Minibinder edits against a nucleotidyl-binding protein

Sequence of the target, a nucleotidyl-binding protein: MSGIAFSKINLANLIDHHIALLERFGIKDEVPFSLIFFSLEDREEMDSLEMFQRILRRTDAIFNHSNHYVVMLTGTDWNGATEVLSGIQNFLDQEPFDNVVTYPDDGTDSKTLLHKLRELVEENCNITTDLLK

Sequence of the starting 80-residue minibinder: DEFDELDALDDRLNVALVKLRVYGPRSETIRRYYVAIIQKRLAEVERVKARAEARGTEEGMLVAIRASNVAGAHRSALNN

The two are predicted to dock like this:
């Protein structure tokens, strides 16, 4: 229906596959995507995955482990991604840290992108998550 | 409902964006026409967002985030 939930073990592969498709269709320099991170720390374990799927488009992907979430926003640059993340953080009554990385500016493969996101999350939130290994 | 309204706007925005990218390089008049349509549709998305926020409910907040997602993606596309 809305955003698609994937297993965390497929996060890197989905990113690399998406980049390969952008290259295949000759649009890798024209169409960015962003990865955002948020945590449900104090509000965990409601029907939160389905709720967050509703705010995503069917071309977006969501990954969940415990109370941690990573979302891949296709066709979306840093400005668009920070607006979405800020909306989620406001919904969760959380501080507006910009845990956002964007292809291609922050990296051109899954390893680079995920490493940068992990560093941001650790630095901004003091969180170490299995989603970003 | 409002999620359906946003889906319809997203679909119209996607169509206009394809037209812009295919025909815009060939004609400045057509480029300006579709940029204006996209901007008008984005204003409609922002009105849905504002109306949903004004309700002050959990459901309204989710609609507003979905609206931000739609708007952000299409603004990103206009920046290219």
């Amino acid at each position: 229906m809305s955003g698609i939930a994937f297993s965390k073990i497929n996060l890197a592969n989905l990113i690399d596959h998406h980049i390969a498709l952008l290259e295949r269709f000759g649009i890798k320099d024209e169409v960015p995507f962003s990865l955002i991170f948020f945590s449900l720390e104090d509000r965990e374990e409601m029907d939160s995955l389905e709720m967050f799927q509703r705010i995503l488009r069917r071309t977006d992907a969501i990954f969940n482990h415990s109370n941690h979430y990573v979302v891949m926003l296709t066709g979306t640059d840093w400005n668009g991604a920070t607006e979405v993340l800020s909306g989620i953080q406001n919904f969760l009554d959380q501080e507006p840290f910009d845990n956002v990385v964007t292809y291609p500016d922050d990296g051109t493969d899954s390893k680079t992108l995920l490493h940068k996101l992990r560093e941001l999350v650790e630095e901004n939130c003091n969180i170490t998550t299995d989603l970003l290994k | 409902d409002e999620f359906d309204e946003l889906d319809a706007l997203d679909d119209r925005l996607n169509v206009a964006l394809v037209k812009l990218r295919v025909y815009g390089p060939r004609s400045e008049t057509i480029r300006r026409y579709y940029v204006a349509i996209i901007q008008k549709r984005l204003a409609e998305v922002e009105r849905v967002k504002a109306r949903a926020e004004a309700r002050g409910t959990e459901e309204g907040m989710l609609v507003a985030i979905r609206a931000s997602n739609v708007a952000g993606a299409h603004r990103s596309a206009l920046n290219n």

The site on the target combined a hydrophobic helical patch (Met51, Ile55, Val84, Gly87, Ile88 and Phe91), bordered by Arg54 and Glu83, with more polar loops carrying Glu30, Pro32, Arg57, Asp60, Thr76 and Asp77. The binder met it mainly through helix 3, with a smaller contribution from helix 1. Structures and binding effects alike were evaluated in silico, not measured. Each mutant was made from, and compared with, the best design so far, called the reference.

The first mutant had tyrosine in place of Phe3 in helix 1 and methionine in place of Arg75 in helix 3, and was expected to leave affinity about the same. Either aromatic ring rested against target Arg54. Arg75 had only grazed target Glu83, and methionine found no lasting partner, so there was probably little to lose. Elsewhere, binder Arg21 gained a salt bridge to target Glu30, while binder Ser76 lost a hydrogen bond to target Asp77. The starting design remained the reference.

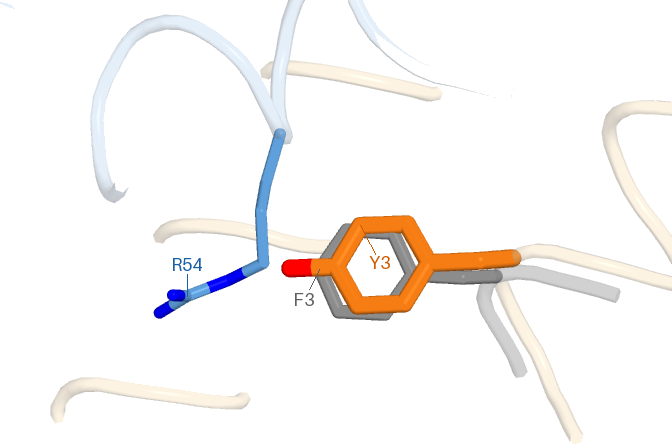
Tyrosine in place of binder Phe3 beside target Arg54, with the old side chain in gray, the new one in orange and the target in blue. These views use one predicted model apiece and draw its polar contacts as dashes; some don't hold up in repeat predictions, and the text doesn't count them.

Threonine in place of Ile65 and tyrosine in place of Ser76, both in helix 3, were together expected to reduce affinity. The smaller, more polar threonine kept target Ile55 and Gly87 but exchanged Ile88 for Val84. Tyrosine lay against target Pro32 and Asp77 without the hydrogen bonds that serine had made to the Asp77 backbone and side chain. Binder Asn80 also lost its bond to the backbone of target Glu30. Either edit could have been responsible, and neither was kept.

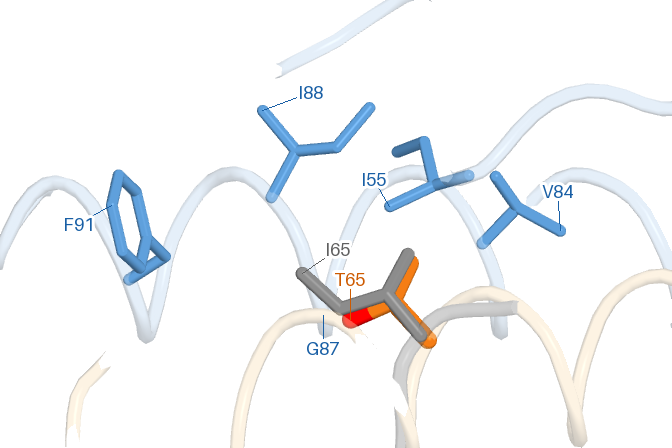
Threonine in place of binder Ile65, with target Ile55, Val84, Gly87, Ile88 and Phe91.

With glutamine in place of Met61 and arginine in place of Leu62, a large reduction in affinity was expected. Both positions lay early in helix 3, facing the hydrophobic patch. Glutamine still met target Phe91, but arginine retained only target Met51, giving up leucine's contacts with Ile55 and Phe91. A charge on this nonpolar surface was a likely cause, although the glutamine may have contributed. The pair was discarded.

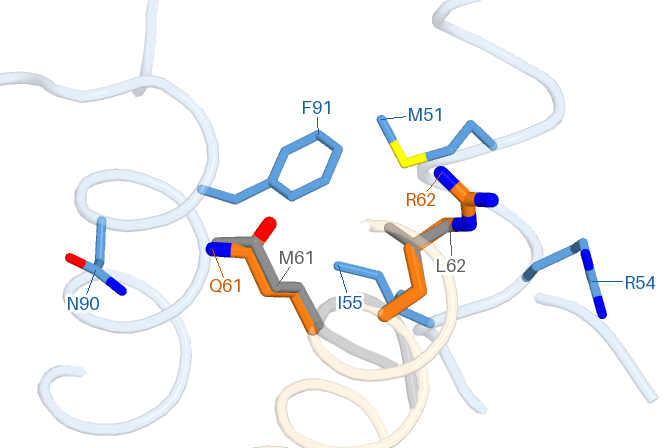
Glutamine in place of binder Met61 and arginine in place of Leu62, with target Met51, Arg54, Ile55, Asn90 and Phe91.

Glutamine in place of Asp10, in helix 1, was expected to reduce affinity and was not retained. The aspartate had formed a salt bridge with target Arg57, whereas the neutral glutamine merely leaned on it. Binder Asn69 picked up a hydrogen bond and packing with that arginine, but these apparently did not make up for the lost charge pair.

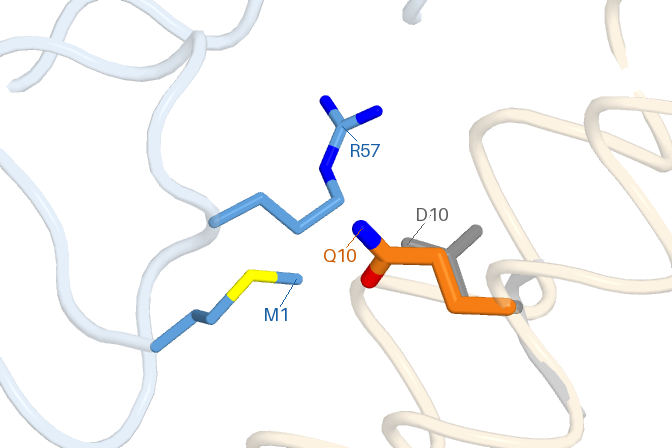
Glutamine in place of binder Asp10, with target Met1 and Arg57.

A mutant carrying glutamate in place of Phe3 and glutamate in place of Val70 was expected to have reduced affinity. Glu3 replaced the ring's packing against target Arg54 with a salt bridge, while binder Arg66 lost its hydrogen bond to the same residue's backbone. In helix 3, Val70 had brushed target Arg57, and Glu70 made no stable contact despite its complementary charge. The new salt bridge was thus not enough to carry the pair, and the reference stood.

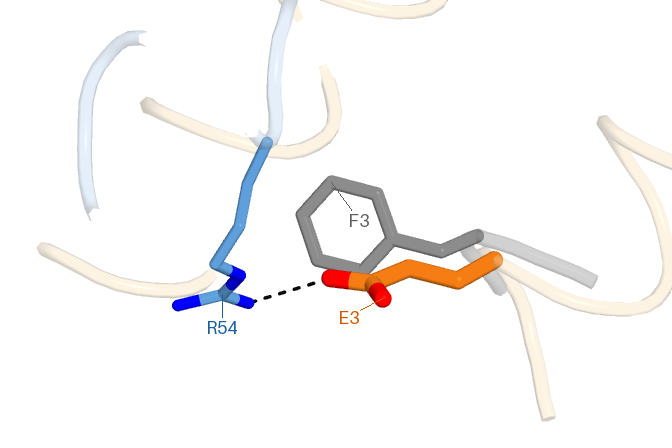
Glutamate in place of binder Phe3, next to target Arg54.

Threonine in place of Ser68 and threonine in place of Ser76, both in helix 3, were expected to enhance affinity, and this mutant became the reference. Binder Thr68 kept target Glu83 and also reached Val84. Binder Thr76 preserved the packing with target Thr76 and Asp77 and the hydrogen bonds to Asp77, and added contact with target Pro32 and Gly75. Elsewhere, binder Val70 settled against target Arg57, and binder Asn80 lost its bond to target Glu30. Threonine adds a methyl group while keeping the hydroxyl, which plausibly filled space without sacrificing polar contacts, though neither edit was tested alone.

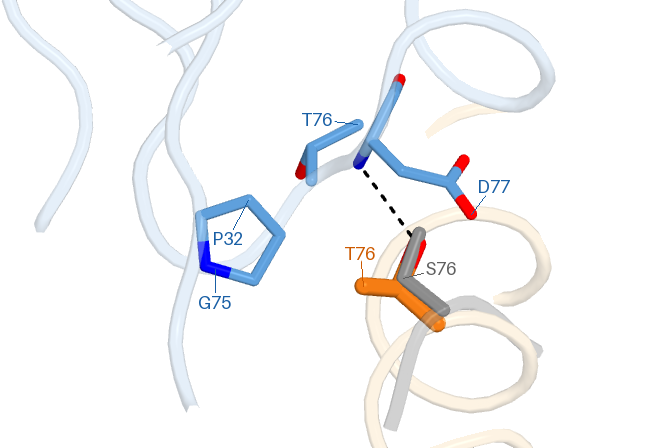
Threonine in place of binder Ser76, with target Pro32, Gly75, Thr76 and Asp77.

For isoleucine in place of Leu62 with tyrosine in place of Arg66, expected affinity was about that of the new reference, which was retained. Isoleucine covered target Met51, Ile55 and Phe91 as leucine had. One helical turn along, tyrosine gave up arginine's hydrogen bonds to the backbones of target Met1 and Arg54, but stayed against Ile55 and Leu56 and added Arg57. That packing, or the return of the bond from binder Asn80 to target Glu30, may have offset the loss.

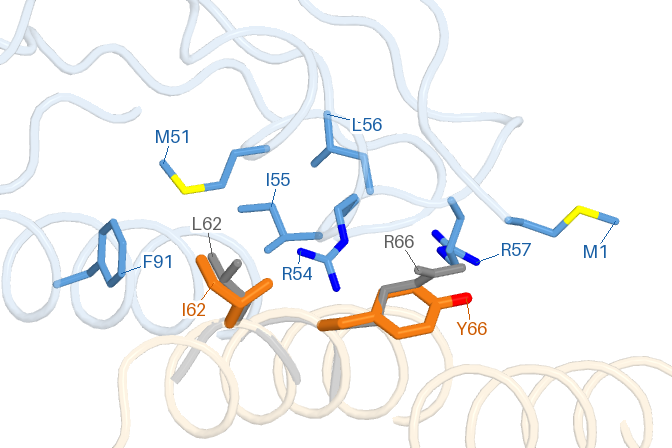
Isoleucine in place of binder Leu62 and tyrosine in place of Arg66, with target Met1, Met51, Arg54, Ile55, Leu56, Arg57 and Phe91.

Glutamine in place of Glu59, near the start of helix 3, was not expected to alter affinity appreciably. The salt bridge to target Arg54 disappeared, and glutamine made no persistent contact. Ion pairs at the rim of an interface compete with water, which could explain why this one seemed dispensable. The reference kept its glutamate.

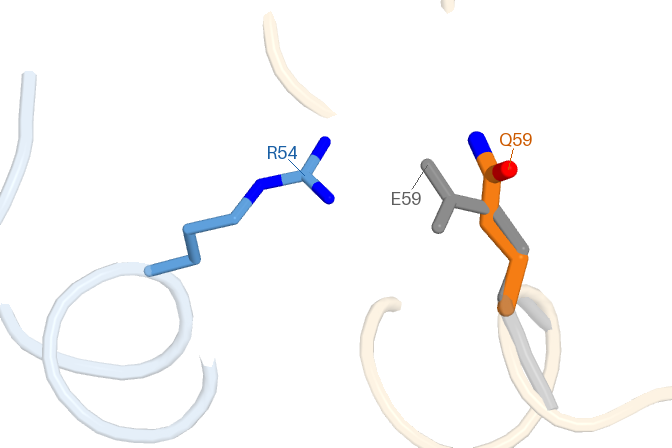
Glutamine in place of binder Glu59, beside target Arg54.

Putting glycine in place of Ile65 was expected to reduce affinity. Isoleucine had spanned target Ile55, Gly87 and Ile88, whereas glycine scarcely reached Ile55, and binder Arg66 also came away from target Leu56. Removing the side chain probably left a gap over the hydrophobic patch, and glycine may also have loosened the helix. Ile65 stayed.

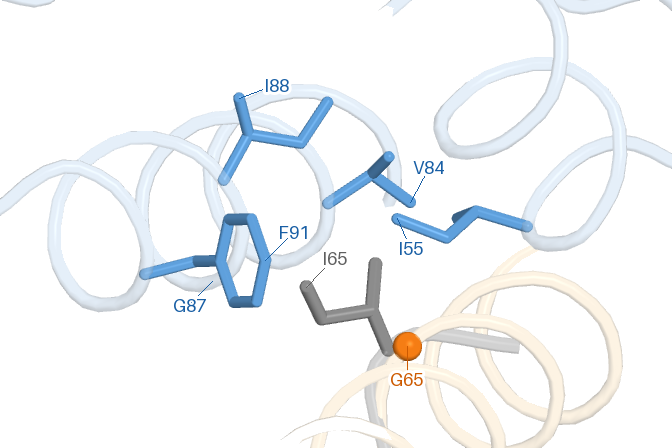
Glycine in place of binder Ile65, with target Ile55, Val84, Gly87, Ile88 and Phe91.

Phenylalanine in place of Leu62 left expected affinity essentially unchanged and was not adopted. The ring maintained the contacts with target Met51, Ile55 and Phe91 and extended to Phe52, and binder Asn80 regained its bond to the backbone of target Glu30. The position appeared to have room for a larger hydrophobic group without rewarding it.

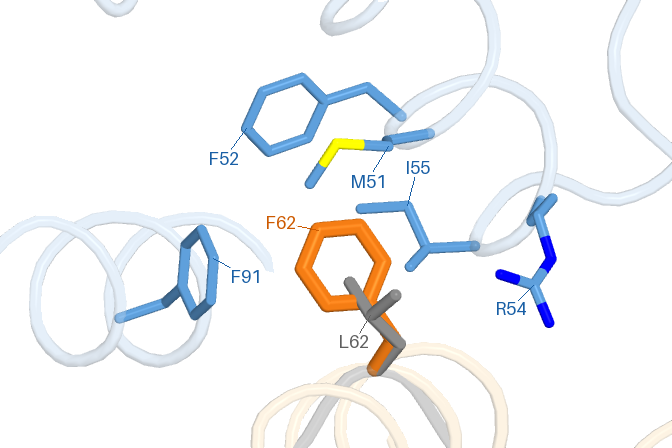
Phenylalanine in place of binder Leu62, with target Met51, Phe52, Arg54, Ile55 and Phe91.

The mutant with tyrosine in place of Gly72, in helix 3, had reduced expected affinity and was set aside. Glycine had made only glancing contact with target Gly80. Tyrosine lay against target Gly80 and Glu83, and binder Asn80 again bonded to target Glu30. These gains did not explain the outcome, though a bulky ring may have been awkward where the two backbones came close.

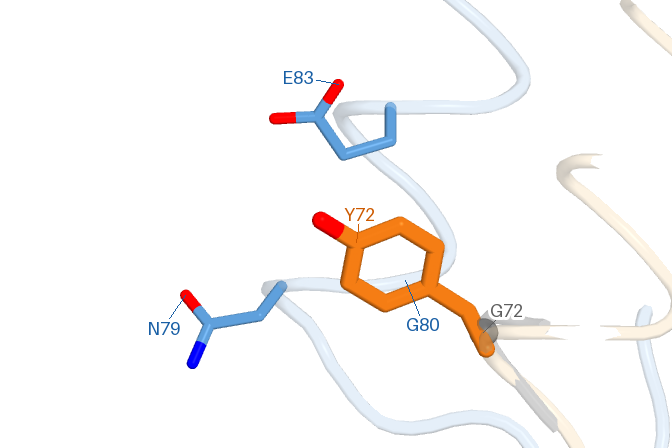
Tyrosine in place of binder Gly72, with target Asn79, Gly80 and Glu83.

Leucine in place of Ile65, combined with lysine in place of Asn80 at the binder's C terminus, was expected to reduce affinity. Leucine held target Ile55 and Gly87 but shifted from Ile88 to Phe91, and binder Arg66 lost touch with target Leu56. Lysine rested on target Glu30 and Pro32, which asparagine had only skimmed. The result suggested that shape mattered at position 65 as well as hydrophobicity, but an effect of the lysine could not be excluded. Neither edit went forward.

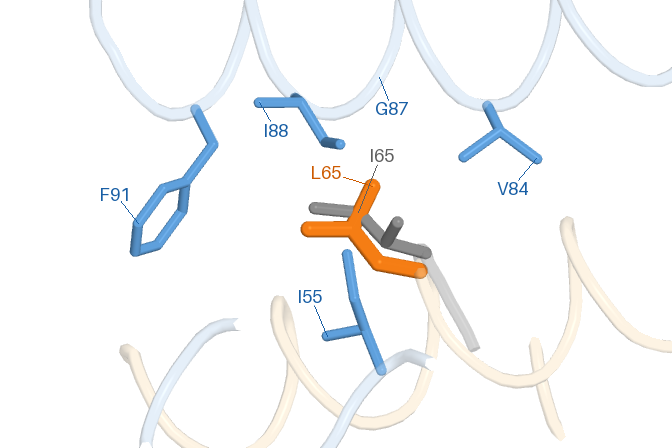
Leucine in place of binder Ile65, with target Ile55, Val84, Gly87, Ile88 and Phe91.

Serine in place of Asn69, in the middle of helix 3, was expected to reduce affinity greatly. Asparagine had hydrogen-bonded to target Asp60 and the backbone of Ile55 while lying against Val84. Serine made only faint contact with these and with target Arg57 and Leu73, and was presumably too short to bridge the polar partners. Binder Thr76 also lost contact with target Gly75, and a new salt bridge from binder Glu58 to target Arg43 did not rescue the mutant. Asn69 was retained.

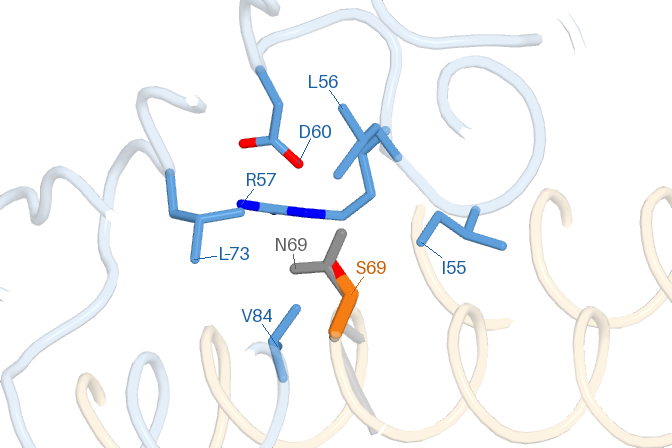
Serine in place of binder Asn69, with target Ile55, Leu56, Arg57, Asp60, Leu73 and Val84.

Isoleucine in place of Leu62, this time alone, was expected to be roughly neutral for affinity, and the reference did not change. Both isomers touched target Met51, Ile55 and Phe91. This implied that the tyrosine earlier paired with this edit, at position 66, had also been close to neutral.

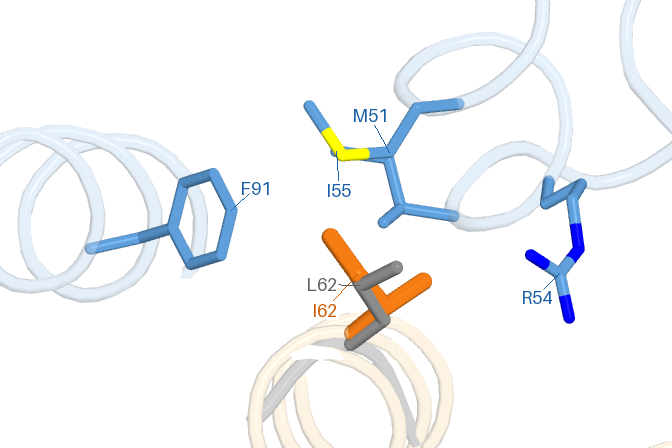
Isoleucine in place of binder Leu62, with target Met51, Arg54, Ile55 and Phe91.

Aspartate in place of Glu59 together with arginine in place of Ile65 was expected to reduce affinity sharply, and the mutant was dropped. In the reference, Glu59 paired with target Arg54, and Ile65 sat on target Ile55, Gly87 and Ile88. The mutant could not be placed reliably on the target, so its contacts were unknown. Since position 59 had tolerated losing its salt bridge, a long, charged residue at 65 was the likelier cause, though it was not isolated.

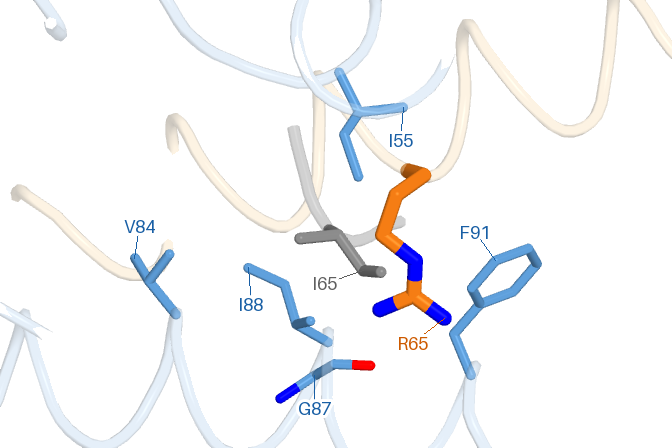
Arginine in place of binder Ile65, with target Ile55, Val84, Gly87, Ile88 and Phe91.

Tyrosine in place of His74, late in helix 3, was expected to enhance affinity, making this mutant the reference. Histidine had made no consistent contact with the target, whereas tyrosine formed a hydrogen bond to target Arg57. Its longer reach probably brought a hydroxyl within range of an arginine already held by binder Asp10.

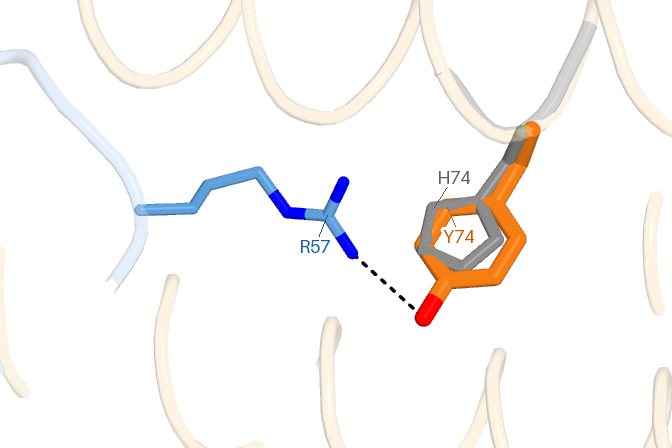
Tyrosine in place of binder His74, beside target Arg57.

That mutant was the best design overall, carrying threonine in place of Ser68, threonine in place of Ser76 and tyrosine in place of His74. Together these edits were expected to enhance affinity greatly over the start, and the interface was predicted with confidence.

Final sequence: DEFDELDALDDRLNVALVKLRVYGPRSETIRRYYVAIIQKRLAEVERVKARAEARGTEEGMLVAIRATNVAGAYRTALNN

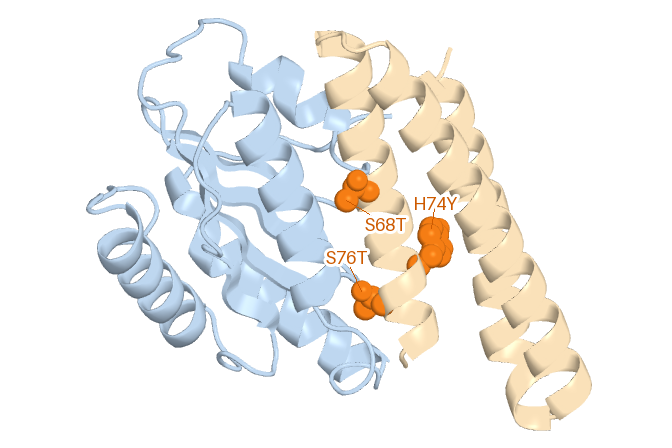
The whole final complex, with the target in pale blue, the binder in pale orange and the side chains that differ from the start as orange spheres.

The predictions favored a binder whose helix 3 was nonpolar where it crossed the target's helical patch and offered hydrogen bonds where it met the loops. Binder position 62 accepted leucine, isoleucine or phenylalanine against target Met51, Ile55 and Phe91, while position 65 did best with isoleucine. Position 69 called for asparagine's reach to target Asp60 and the Ile55 backbone. Target Arg57 was best served by an acidic residue at binder position 10 and tyrosine at 74, and threonines at 68 and 76 were preferred as a pair over serines. Binder positions 59 and 66 were more forgiving.

The predictions argued against shrinking binder Ile65 or Asn69, neutralizing Asp10 or putting a bulky ring at 72. On the evidence of paired edits, they also disfavored arginine at 62 or 65, tyrosine at 76, and glutamates at 3 and 70. Extra contacts alone did not reliably enhance expected affinity; the gains came from modest additions that preserved the hydrophobic contacts and the polar links to target Arg57, Asp60 and Asp77.